The starting design is a 74-residue minibinder modelled against a helical surface of a response regulator receiver protein from Gammaproteobacteria. All structures and outcomes here come from computation, and no affinity has been measured.

Target sequence: MLEKMFEQAQNAYKPMNELLNLNTKVFEEMAEKQKTLVTEMMNDGMAFAKELGSQKDFSGVYQAQKSYMEGLQDKLVSASTDFYEMFTSTQEKAGEVIKSAATV

Starting binder: SPPGPVVFIVVPVFAGNPEKAEKAREIAEELDRLNAELIRLEAEGREEEAMEVYEEMMEKREELAELMEEGISQ

This is the structural model for those sequences.
């Protein structure tokens, strides 16, 4: 009797614990992506500043700036795409957890 | 105060569309707020309220995903 009641209490609590774990993993992965992106942007900015210092005409300055801007854009789009895919996958998993809890 | 990871990563995608950028920022800020509330409610043992917050987060995530799909495909 007591053992069965304990198991039933654990089963009722289990869906929220799973949802919290999924949520925590998403935000931890997002924080790590933000940290990586900031580091890459800082490195790109330093490389850009160094390249500008070696340019002697407008054409060189223009091309250096264009390459820097295009690289930043590529990194932002890539990070957003990764976030979108992780986001939608996590929503599907969470929906399955909630649906399973409702049918039990 | 510094932006959370959702705002930092997502909002710049919409730099060319201020209306979508503002909408994305509002949704992302709400998700960050809801996440903090979820953690607090769970720590306080308020599971029914935590589930309600989680469901609201799922709705906001769907809204943001739809908006991102439009922005990324450009």
């Amino acid at each position: 009797m007591l053992e069965k009641m304990f198991e039933q209490a654990q089963n009722a609590y289990k869906p929220m614990n799973e949802l919290l774990n999924l949520n925590t993993k998403v935000f931890e992965e997002m924080a790590e992506k933000q940290k990586t992106l900031v580091t890459e942007m800082m490195n790109d900015g330093m490389a850009f500043a160094k390249e500008l210092g070696s340019q002697k005409d407008f054409s060189g300055v223009y091309q250096a700036q264009k390459s820097y801007m295009e690289g930043l854009q590529d990194k932002l789009v890539s990070a957003s795409t990764d976030f979108y895919e992780m986001f939608t996958s996590t929503q599907e998993k969470a929906g399955e957890v909630i649906k399973s809890a409702a049918t039990v | 105060s510094p932006p959370g990871p959702v705002v930092f990563i997502v909002v710049p995608v919409f730099a060319g569309n201020p209306e979508k950028a503002e909408k994305a920022r509002e949704i992302a800020e709400e998700l960050d707020r809801l996440n903090a509330e979820l953690i607090r409610l769970e720590a306080e043992g308020r599971e029914e309220e935590a589930m309600e917050v989680y469901e609201e987060m799922m709705e906001k995530r769907e809204e943001l995903a739809e908006l991102m799909e439009e922005g990324i495909s450009q």

On binder helix 1, P5, F8 and I9 lie along the target from M30 to V38, with I9 also reaching target F83. Helix 2 contributes a hydrogen bond from N35 to target N23. Helix 3 runs from target Y13, past L19 and N23, to Y84 and F87. Each step is compared with the parent sequence, the best design up to that point, and all swaps are in the binder.

## Step 1: M68L

M68L is predicted to weaken binding and is dropped. The methionine rests against target S80, F83 and Y84. The variant cannot be placed reliably, but a shorter, branched leucine may fit this aromatic patch less well.

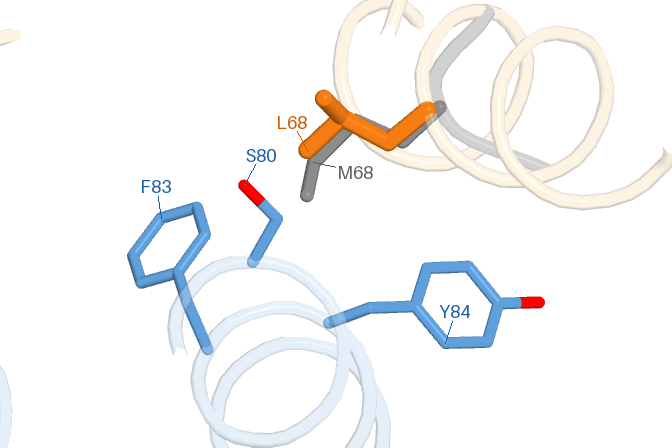
M68L overlaid on the parent's pose near target S80, F83 and Y84, with the old side chain gray, the new one orange and target residues blue. Each close-up shows one of several predicted models, with close polar atoms joined by dashes; the text goes by what most predictions agree on, which may be fewer bonds.

## Step 2: I9W

I9W is predicted to be neutral, so isoleucine stays. Tryptophan keeps the contacts with target K33, Q34, A79, S80 and F83, adds L37 and hydrogen-bonds to the M30 backbone. Losses elsewhere, including binder M51 against target L19, may offset these gains.

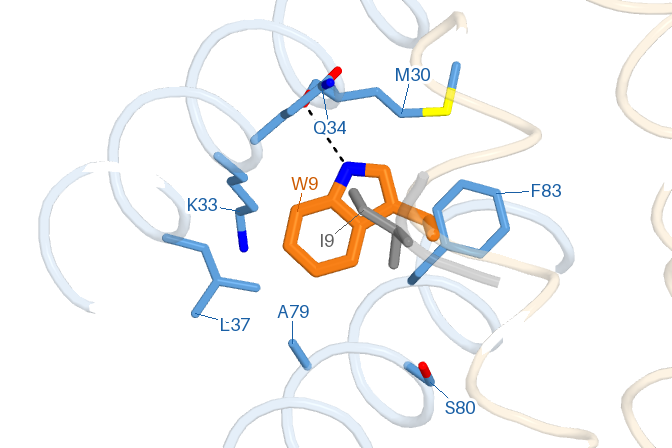
I9W among target M30, K33, Q34, L37 and F83.

## Step 3: A65W

A65W underperforms in silico and is set aside. Alanine sits against target Y84, where there may be too little room for an indole ring, although no dependable model of the variant shows this.

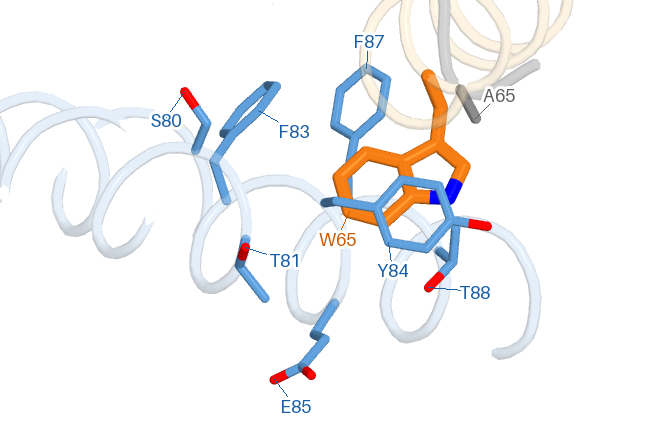
A65W overlaid on the parent's pose near target Y84, F87 and T88.

## Step 4: Y54Q

Computed binding goes down with Y54Q, leaving the parent sequence unchanged. Tyrosine contacts target L19, N23 and A94. The variant's placement is uncertain, but polar glutamine plausibly covers this largely nonpolar patch less well.

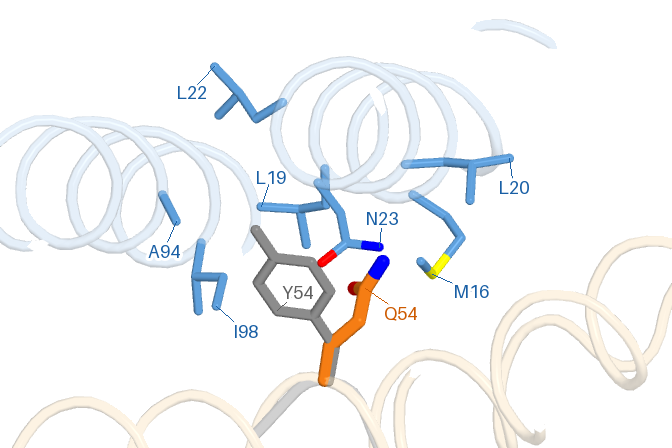
Y54Q overlaid on the parent's pose near target L19, N23 and A94.

## Step 5: E47R

E47R is predicted to be beneficial and enters the parent sequence. Glutamate touches only target Y13, whereas arginine also reaches M16 and hydrogen-bonds to N17. Its greater length and hydrogen-bond donors may explain the gain. Meanwhile, binder R61 shifts its hydrogen bond from target N23 to T90.

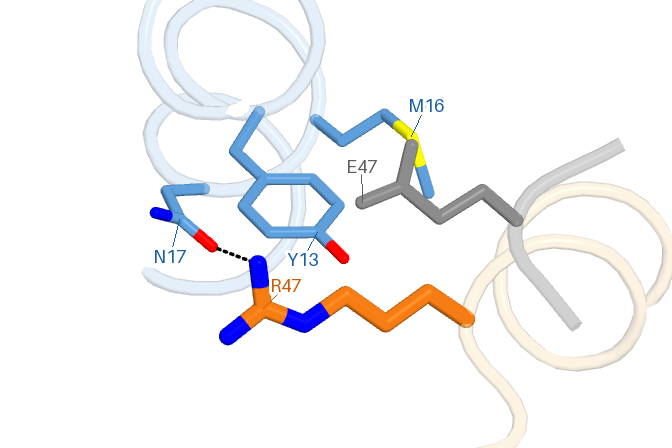
E47R beside target Y13, M16 and N17.

## Step 6: E42Y and A50N

With E42Y and A50N, predicted affinity is much lower, and neither is kept. Binder E42 leans on target L20, which A50 only grazes. Larger side chains may crowd that leucine, but the variant has no trustworthy bound model and the two effects cannot be separated.

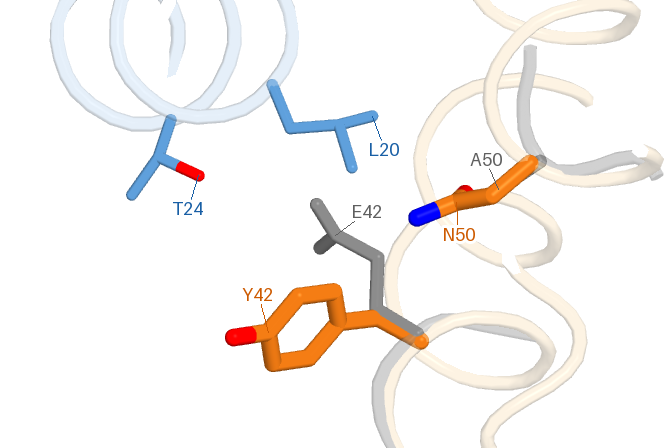
E42Y and A50N overlaid on the parent's pose near target L20 and T24.

## Step 7: G4Y

G4Y is predicted to be strongly deleterious and is discarded. This loop glycine only brushes target Q34, too little to explain the loss, and the variant's binding mode is unresolved. The loop may need glycine's small size or backbone freedom.

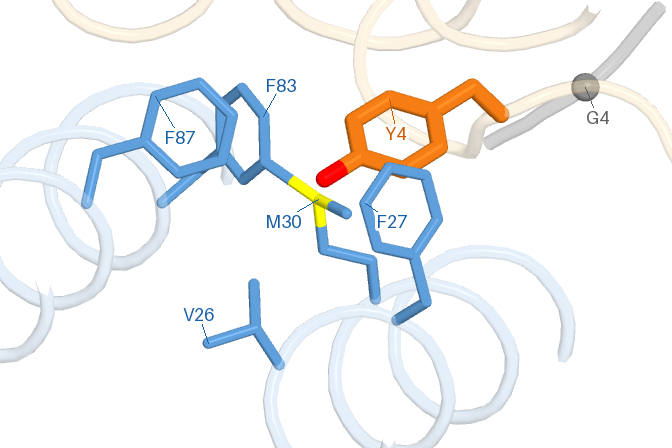
G4Y overlaid on the parent's pose near target F27, M30 and F83.

## Step 8: Y54L and G71F

Together, Y54L and G71F are predicted to strengthen binding, and both are carried forward. Leucine keeps target L19 and N23 and adds L20, while binder R61 regains its hydrogen bond to target N23. Position 71 makes no consistent contact before or after. Given the glutamine result, hydrophobic packing at 54 is a plausible cause, though neither swap is tested alone.

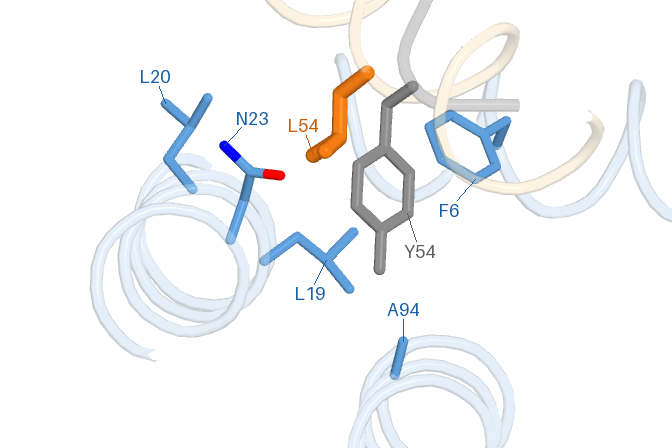
Y54L among target L19, L20 and N23.

## Step 9: E42Q and E55K

E42Q with E55K leaves computed binding about level, and the parent sequence stands. Glutamine lies against target L20 as glutamate does, suggesting that this contact does not need a charge. Neither residue at binder position 55 engages the target consistently.

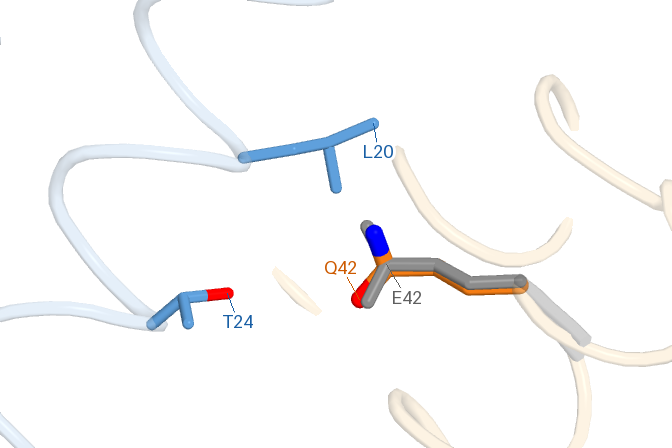
E42Q beside target L20 and T24.

## Step 10: M57Y and R61N

Computed binding goes down sharply with M57Y and R61N, so both are dropped. Binder M57 contacts target N23 and F27, while R61 hydrogen-bonds to target N23 and Q91 and lies against F87. Asparagine is probably too short to span these partners, and tyrosine may add crowding, but the variant's geometry is uncertain.

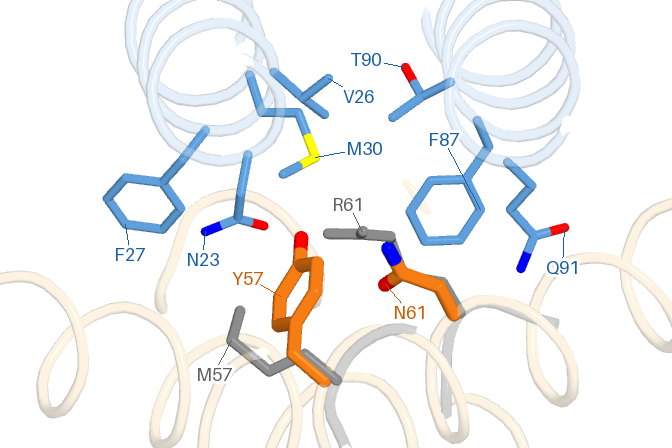
M57Y and R61N near target N23, F27, F87 and Q91.

## Step 11: D32I and R61N

The D32I and R61N variant underperforms by a wide margin in silico and is not retained. It yields no reliable complex. Binder D32 only skims target F27, so suspicion falls on R61N, which is shared with the previous step but never isolated.

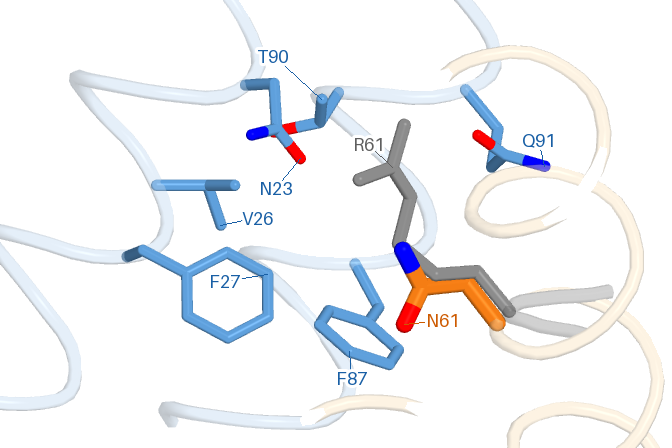
R61N overlaid on the parent's pose near target N23, F87 and Q91.

## Step 12: E42F and E55Y

Predicted affinity is lower with E42F and E55Y, and both glutamates stay. Phenylalanine still meets target L20, and tyrosine makes only glancing contact with target L19 and I98. Binder M51 loses target L19 and L20, so the rings may disturb more packing than they add.

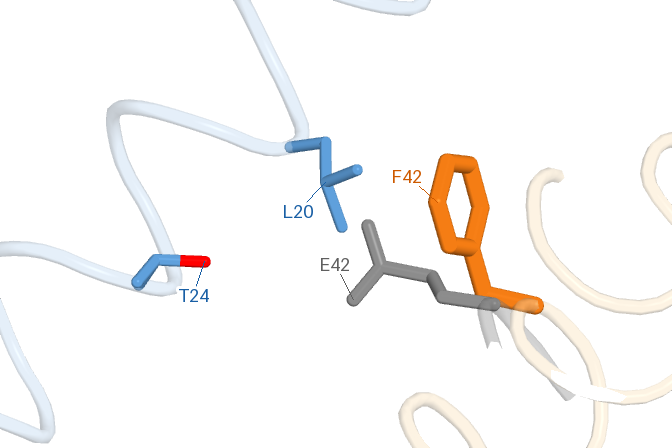
E42F beside target L20 and T24.

## Step 13: E69K

E69K is predicted to be neutral and is not adopted. Both side chains rest on target Y84, suggesting that their methylene groups matter more here than the sign of their charge.

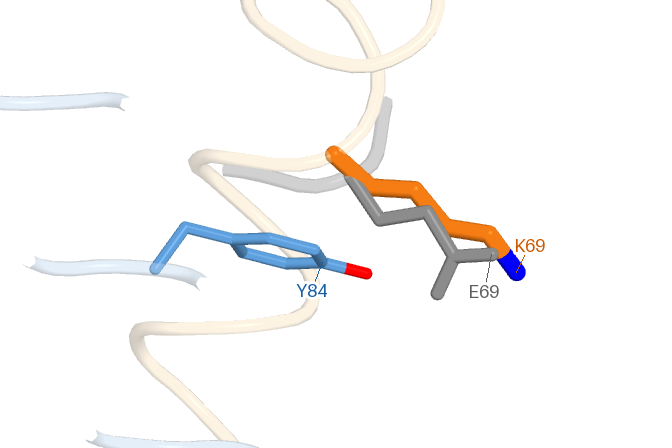
E69K beside target Y84.

## Step 14: V10A and I72L

V10A with I72L roughly matches the parent sequence in silico and does not replace it. Alanine keeps the contact with target F83, and leucine the one with target Y84. Binder L54 gains target F6, while binder E55 approaches the like-charged target E3, effects that may cancel.

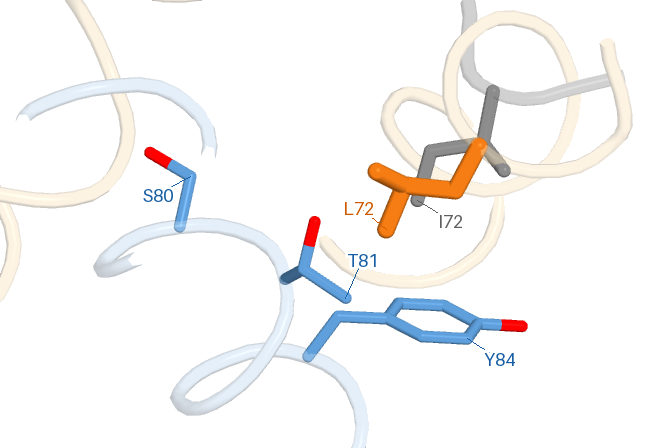
I72L near target S80, T81 and Y84.

## Step 15: I9S and L38Q

The combination of I9S and L38Q is predicted to weaken binding and is set aside. Binder I9 spans target K33, A79, S80 and F83, of which serine keeps only F83. Binder Q38 retains target L20 and N23 and adds hydrogen bonds to both, apparently too little to repay the lost packing.

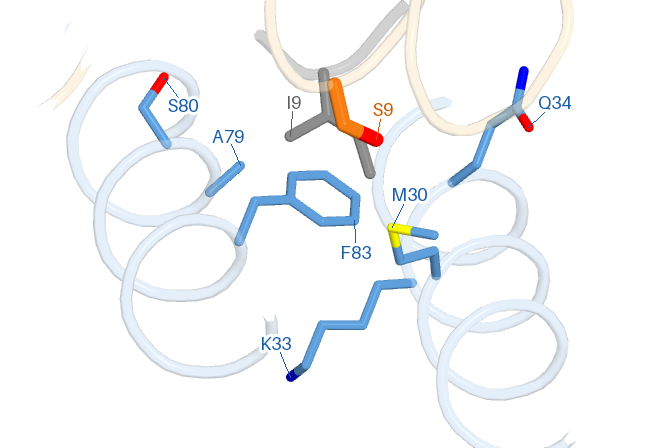
I9S among target K33, A79, S80 and F83.

## Step 16: A28G and E52K

Computed binding goes up with A28G and E52K, and both join the parent sequence. Neither position touches the target consistently before or after, so direct contacts do not explain the result. Elsewhere, binder P5 gains target F83, binder V13 gains target L76, and I9 recovers a backbone hydrogen bond with target S80, while binder V6 and L38 lose contacts.

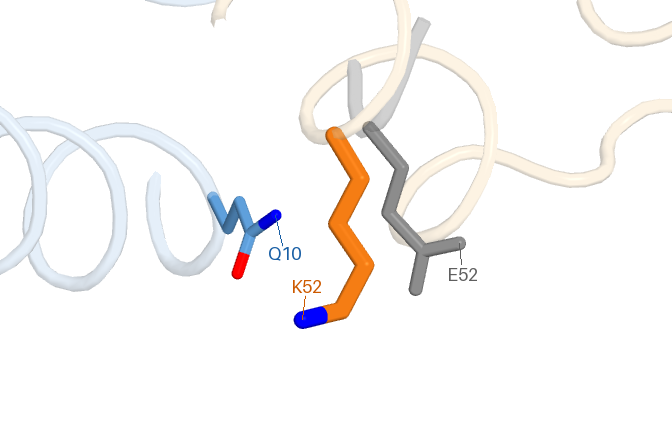
E52K with target Q10.

## Step 17: P5L and F8L

As a pair, P5L and F8L are predicted to be strongly deleterious, and neither is kept. Binder L5 gains target F27 and A31 but gives up F83. Binder F8 covers target Q34, L37, V38 and M41, whereas leucine hardly reaches Q34. Binder I9 also loses target L37 and A79. The missing ring is a likely cause, though removing proline may also reposition the helix.

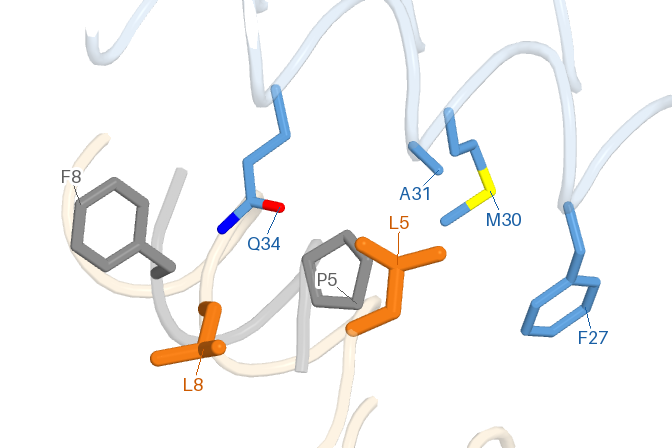
P5L and F8L near target F27, M30, A31 and Q34, with the parent overlaid on the variant's pose.

## The best design and what the predictions favor

The best design carries E47R, Y54L, G71F, A28G and E52K, and its predicted affinity is much higher than that of the start. Its interface is modelled with confidence, and binder F71 now touches target V77.

Final binder: SPPGPVVFIVVPVFAGNPEKAEKAREIGEELDRLNAELIRLEAEGRREEAMKVLEEMMEKREELAELMEEFISQ

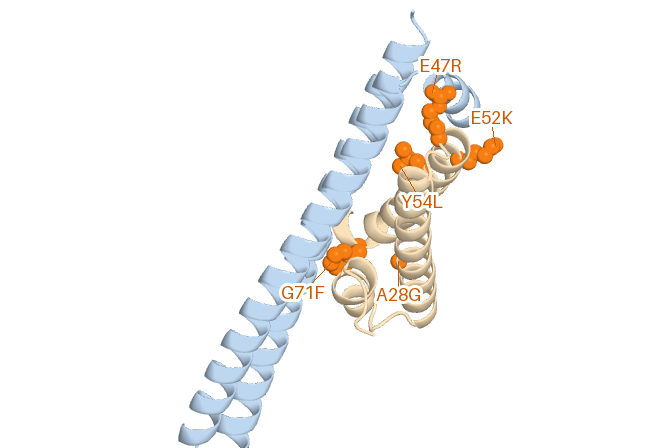
The final complex, with the target pale blue, the binder pale orange and side chains that differ from the start as orange spheres.

The predictions favor broad hydrophobic coverage with a few well-placed hydrogen bonds. On binder helix 1, this means proline at 5, an aromatic ring at 8 against target L37, V38 and M41, and a sizeable nonpolar residue at 9. On helix 3, it means arginine at 47, a hydrophobic residue such as leucine at 54, and methionine at 68. Binder N35 and the long R61 side chain supply hydrogen bonds to target N23, with binder M57 covering target F27.

Charge reversal at binder position 69 and modest nonpolar swaps at 10 and 72 appear tolerated. The predictions disfavor bulky rings at 4 and 65, glutamine at 54 and leucine at 68. On the weaker evidence of paired swaps, they also argue against aromatics at 42 and smaller side chains at 8, 9 and 61.